Side chains at an antibody interface with a winged helix protein

The target was a winged helix-turn-helix domain-containing protein from Bacillota, and the binder was an antibody Fv made of a VH and a VL chain.

Target sequence: MCTAPVSLSKKYNGLDVNYFTRTVTDDKGDKIHLTAKEFDLLYFLSSHKGQVFTKEQIYENVWGYDNVPDASNLSSFIRKIRLKIEPYPDNPRYIITVWGVGYKFSGEEKP

Starting design: VH: QITLKESGPTLVKPTQTLTLTCTVSGFSLTHYKVHWIRQPPGKALEWLGVITHNDEKRYNAAFMSRLTITKDNSKNQVVLTMNNMDPVDTATYYCARRDVGSDMLAYWGQGTLVTVSS VL: DIQMTQSPSSLSASVGDRVTITCKASQDIDGLLAWYQQKPGKAPKLLIYDVSNRYTGVPDRFSGSGYGTDFTFTISSLQPEDIATYFCQQSLDGISTFGQGTKLEIK

The two are predicted to dock like this:
């Protein structure tokens, strides 16, 4: 019996994102600890690979329109995720900034 | 230990081309961007431009027509070239790198004063 | 092109005073705002990033706040070693713009 939908687990070169267990692991099998909201953002972008989302779209989809943080900026939040998942956060391979527009996920997917 | 150091001429005549070299250590230019900033004596900092890990460049629009930034990854060098120097270009020139945690310019060279006069 | 307007241009205060410097961006900068301290003959030193976060090793008396386009830098109790010029900076879209600077002197 399949205990979880395979579509909720995404494998990328260097990352394995499991929505069922809400875990991220690197290619060595080591867990990368994300907060609940950090995971939600990563999963949202990775579930729409290649699509560029504006700051407003990301807030609406990840926080909902009633819960947008007042003092937070998205850039700082993205930076926190990059520091955890990117081999070189200044040269990211997963969460890509599209300057003047927003962010996208570009991780190379594996079967 | 991350370091940056500016080197080049300290005196340039009007109309000449300035070439400054930033030598970096403790990080690779294949992974990190390097910025150039200048400061005229007693005046505000002016951001000049940035060169990225994959050789993309962004320049301050005010200097764009006479400014070129290049690099040599194997020599750990970033080069600033500024054409047609004028006495108003007299300034201390800095190269700098961002800290990845803050995403702000945390690592600066000591700076080099370039004087443009006859 | 994003303009950063910093005020005041100069300021005199006594040791122990609360000092406030403001910076206004011409458009929303997504909280990508930093404050720097620069002493004569030295390179700038990063104090505050992301509006309100102190950089490593920065004393508690330095703080920042703000939202949208209006930002404030505060020294809660001015010390003699705080004599310097202070700059705000924005870095939206990989472009950096600095404020004009505020020269801080002790009375």

Every structure and binding outcome here came from a prediction model, not a laboratory experiment. Residues are numbered sequentially along each chain, not by an antibody scheme, and binder residues carry a VH or VL label.

In the starting design, VH sat against the target loop from Y88 to N91. VH H31 rested on Y88, VH H53 hydrogen-bonded to N91, and VH Y32, K33 and R98 surrounded D90, the last two forming salt bridges. VH V100 touched the target's helical L83, while VH D103 and VL D50 paired with nearby R79. VL D28 and D30 formed salt bridges with target K55, and VL D30 also hydrogen-bonded to target N73 and S75. VH R58 and VL D93 lay against target W99, on another loop.

1. VH S102→T added a methyl group to a CDR-H3 serine that only grazed target R79. The replacement left the Fv a stronger predicted binder and was carried forward. The backbone of VH T102 hydrogen-bonded to R79, and VH D103 no longer sat close to the like charge of target D90. Some CDR-L1 hydrogen bonds also rearranged. The branched side chain may have steadied CDR-H3 in a more suitable shape.

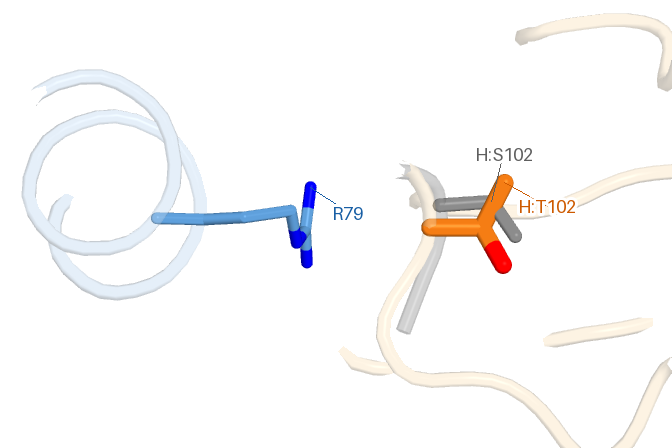
VH S102→T beside target R79, with the old side chain in gray, the new one in orange and the target in blue. Each close-up shows one of several predicted models, with close polar atoms joined by dashes; the text goes by what most predictions agree on, which may be fewer bonds.

2. VL D28→W put a tryptophan in place of a CDR-L1 aspartate that paired with target K55. The variant showed sharply reduced predicted binding compared with the best design so far. It could not be placed reliably on the target, so its contacts were unknown. The lost charge, the added bulk or both may have been responsible.

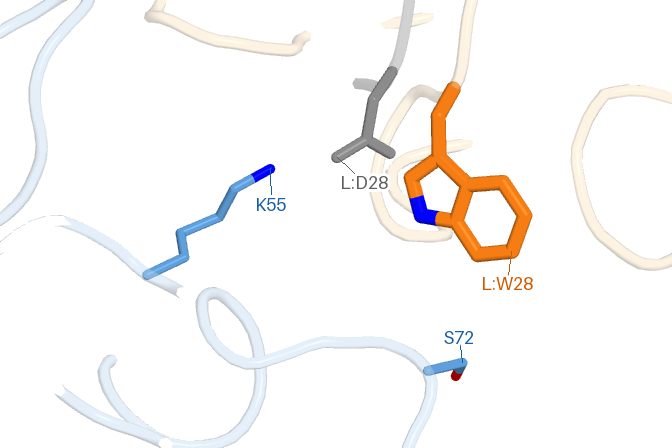
VL D28→W with target K55 and S72.

3. VH R98→I removed a CDR-H3 arginine that formed a salt bridge with target D90. It was worth a look, because it improved predicted binding, and it was kept. The isoleucine packed against D90, and the backbone of VH T30 gained a hydrogen bond to target N91. With VH K33 already pairing with D90, a compact neighbor may have fitted better than a second long, positive side chain.

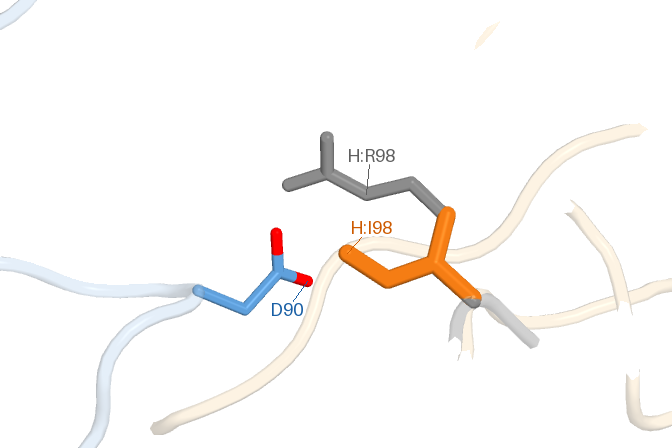
VH R98→I next to target D90.

4. VL G31→T gave a side chain to a CDR-L1 glycine in light contact with target N73. This variant was predicted to associate less readily than the best design so far. The threonine rested on N73, but VL D28 lost its salt bridge to target K55, and VL D30 lost its packing there and its hydrogen bond to N73. Glycine probably allowed a loop shape that served those neighbors.

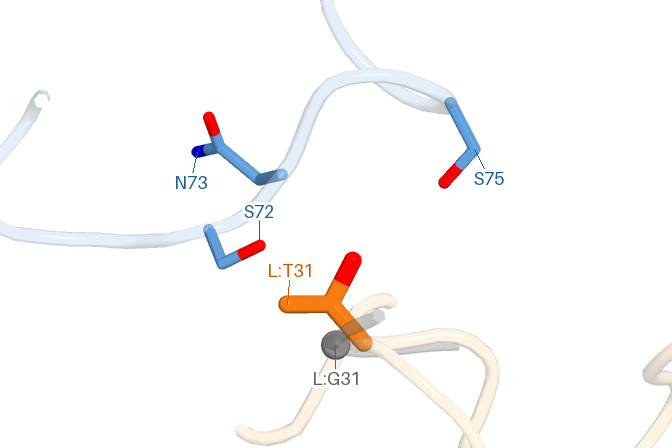
VL G31→T with target S72, N73 and S75.

5. VH T52→W enlarged a CDR-H2 residue lying against target W99. The modelled complex came out about as stable as before, and the replacement was not kept. The new ring also lay against W99, while elsewhere VH K33 gained packing and both it and VL D30 lost hydrogen bonding. A larger aromatic surface apparently offered no net benefit.

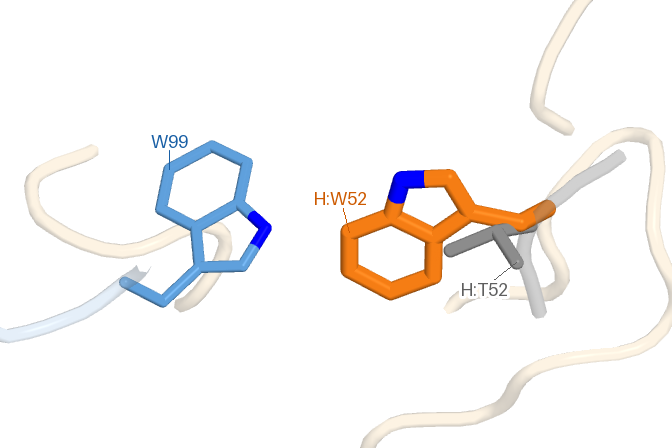
VH T52→W beside target W99.

6. VH R58→E reversed the charge of another CDR-H2 residue resting on target W99. It left the Fv a weaker predicted binder. The glutamate found no lasting contact, VH K33 lost its salt bridge to target D90, and VH T30 lost its bond to target N91. Arginine can lie flat on an aromatic ring, and that support may have helped position the rest of VH.

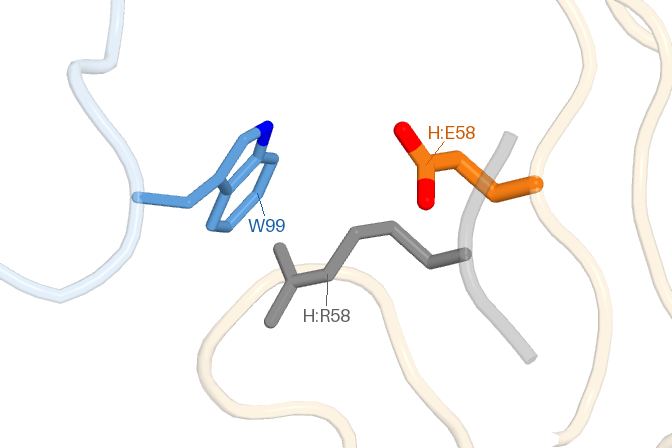
VH R58→E near target W99.

7. VL L33→F changed a CDR-L1 leucine that had no consistent contact with the target. The variant showed essentially unchanged predicted binding and was set aside. Phenylalanine did not engage the target either, which likely explains the tolerance, although the backbone of VL D30 gained a hydrogen bond to target S75.

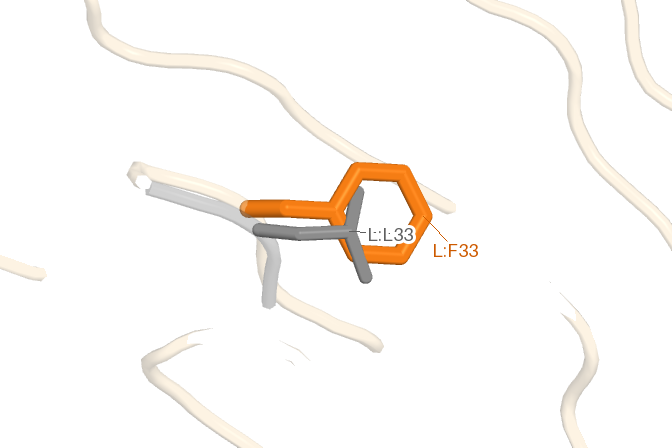
VL L33→F, with no target residue close enough to draw.

8. VH V100→L lengthened a CDR-H3 valine nestled against target L83 and P89. This modest change deserved attention because it impaired predicted binding. Leucine still reached P89 but touched target D90 instead of L83. Trading a hydrophobic partner for a charged one probably made a poorer fit.

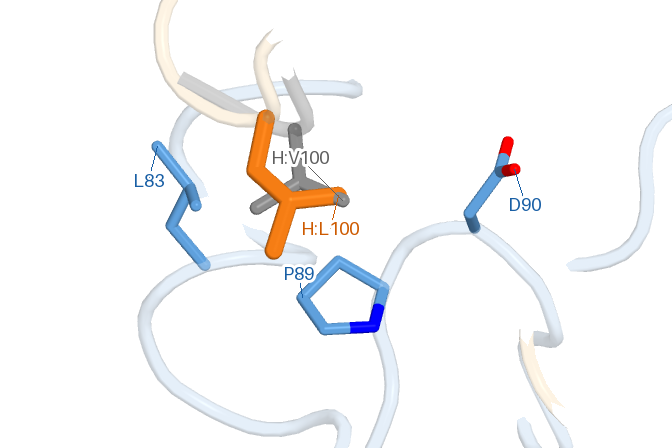
VH V100→L among target L83, P89 and D90.

9. VH T102→V swapped a hydroxyl for a methyl on the residue whose backbone bonded to target R79. The variant was expected to associate less readily than the best design so far. That bond survived, but VH V100 came away from target L83 and VL D30 lost its bond to target N73. Since the two side chains are similar in shape, the hydroxyl seemed to matter along with the branching.

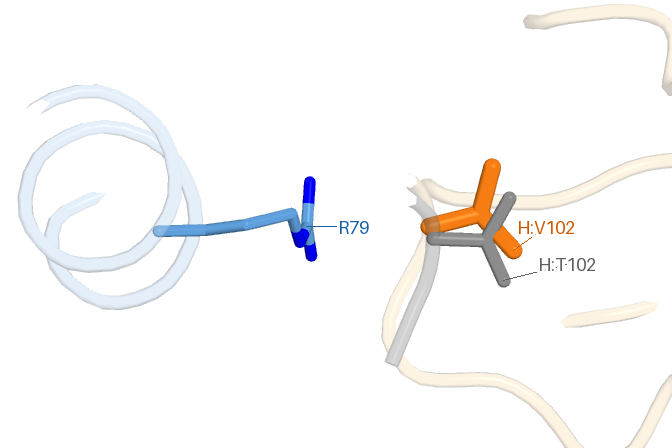
VH T102→V beside target R79.

10. VL D93→M replaced a CDR-L3 aspartate that hydrogen-bonded to the backbone of target G100. The computed outcome was a less stable complex. Methionine lay against target W99 and G100 without making that bond, and the added packing apparently did not compensate for leaving the backbone without its polar partner.

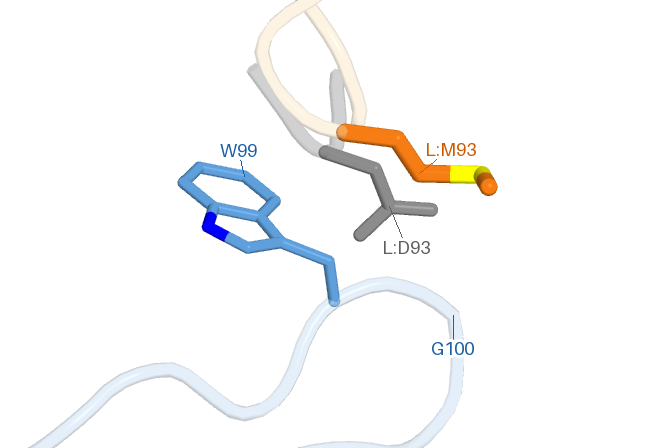
VL D93→M with target W99 and G100.

11. VH D103→F put an aromatic ring where a CDR-H3 aspartate had packed against target R79 and formed a salt bridge with it. This left the Fv a far weaker predicted binder. No dependable bound arrangement emerged. A plausible cause was removing a countercharge for R79 while crowding the space around it.

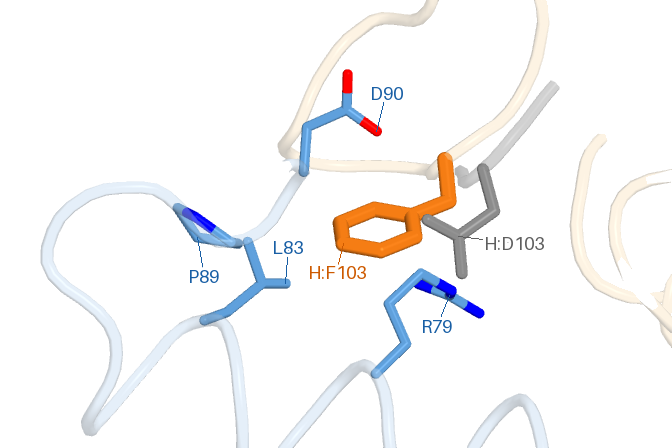
VH D103→F with target R79, L83, P89 and D90.

12. VL Y49→V shortened a framework tyrosine that just brushed target R79. The variant showed reduced binding in the prediction. Valine made no regular target contact, but so faint a loss hardly explains the result. The tyrosine may have supported the neighboring binder loops.

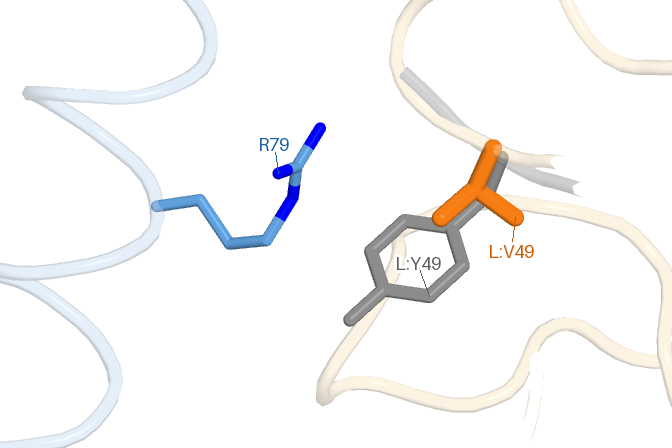
VL Y49→V near target R79.

13. VH T30→L altered a CDR-H1 residue whose backbone hydrogen-bonded to target N91. It was instructive because it did not appreciably move predicted binding, and threonine stayed. Leucine made the same bond, presumably because a main-chain contact asks little of the side chain at this spot.

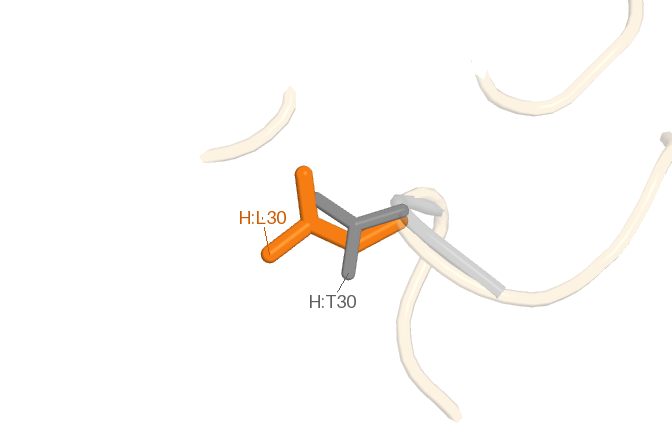
VH T30→L, with no target residue near enough to be shown.

14. VH T102→W placed the largest side chain on the CDR-H3 residue whose backbone held target R79. The variant was predicted to associate far less readily than the best design so far. Its position on the target was too uncertain to read contacts from. With threonine ahead of both serine and valine, this looked like a snug site with no room for an indole ring.

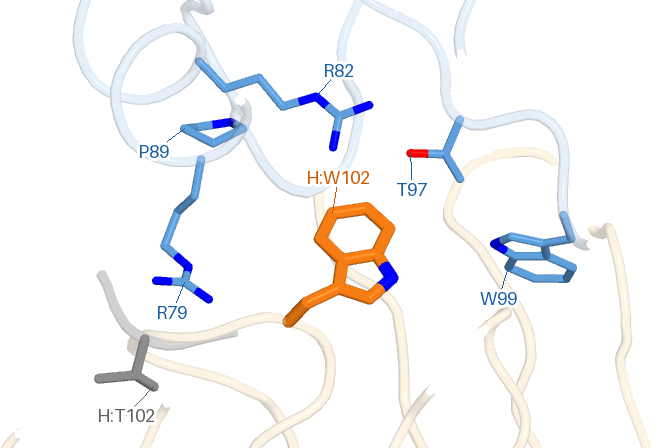
VH T102→W laid onto the earlier design's pose, with target R79, R82, P89, T97 and W99.

15. VH T30→Y tried an aromatic residue at the backbone contact with target N91. The predicted stability of the complex was about the same, and the replacement was not adopted. The bond to N91 persisted, though VL D30 lost its bond to target N73. As with leucine, side-chain identity seemed to matter little.

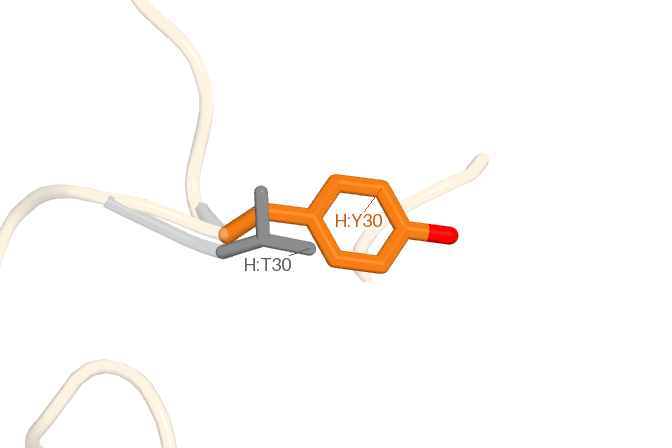
VH T30→Y, with no target residue within drawing range.

16. VH H53→A trimmed a CDR-H2 histidine that both touched and hydrogen-bonded to target N91. It left the Fv a stronger predicted binder and was kept. Alanine still packed against N91, VH N54 took over the hydrogen bonding, and VH K33 gained packing against target D90. Removing the ring may have let the target loop settle more closely against VH.

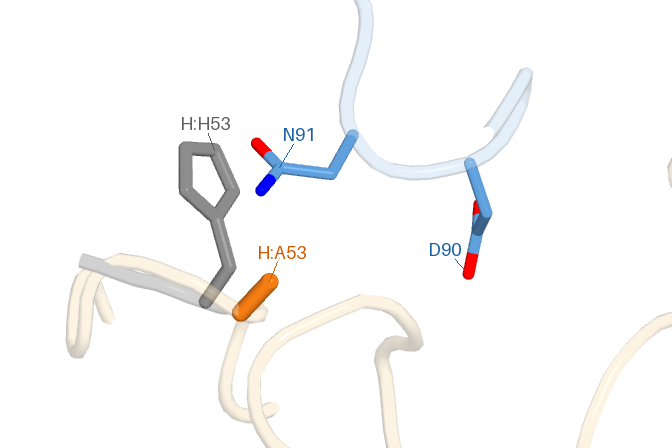
VH H53→A beside target D90 and N91.

The best design overall was variant 16, which combined VH S102→T, R98→I and H53→A. Its predicted binding was far better than that of the starting design, and its interface was modelled with confidence.

Final design: VH: QITLKESGPTLVKPTQTLTLTCTVSGFSLTHYKVHWIRQPPGKALEWLGVITANDEKRYNAAFMSRLTITKDNSKNQVVLTMNNMDPVDTATYYCARIDVGTDMLAYWGQGTLVTVSS VL: DIQMTQSPSSLSASVGDRVTITCKASQDIDGLLAWYQQKPGKAPKLLIYDVSNRYTGVPDRFSGSGYGTDFTFTISSLQPEDIATYFCQQSLDGISTFGQGTKLEIK

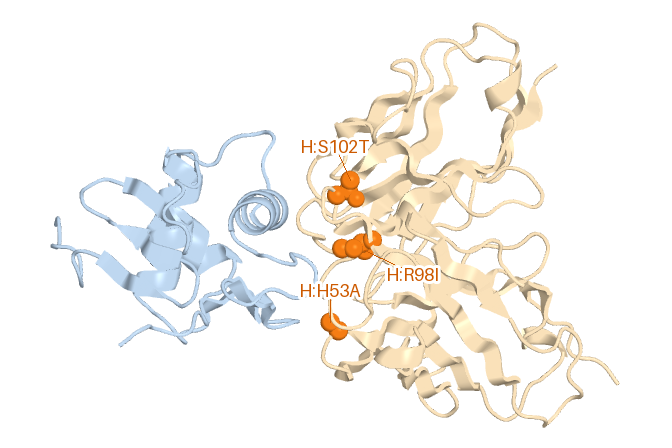
The final complex, with the target in pale blue, the binder in pale orange and the side chains that differ from the start as orange spheres.

The predictions favored acidic residues facing the target's positive charges: VL D28 and D30 at K55, and VH D103 and VL D50 at R79. Of these, only VL D28 and VH D103 were varied, and both only to bulky aromatics. Along the target loop carrying D90 and N91, the preferred arrangement kept the VH K33 salt bridge, with isoleucine at VH 98 and a small alanine at VH 53 beside the hydrogen-bonding VH N54.

Elsewhere, the predictions preferred valine at VH 100 against target L83 and P89, a small, branched, polar threonine at VH 102, arginine at VH 58 on target W99, and aspartate at VL 93 for the backbone of target G100. Glycine at VL 31 and tyrosine at VL 49 were worth keeping despite their light contacts, while VH 30, VH 52 and VL 33 accepted larger residues without benefit. The changes to avoid most, by these predictions, were large aromatic side chains at VL 28, VH 102 and VH 103.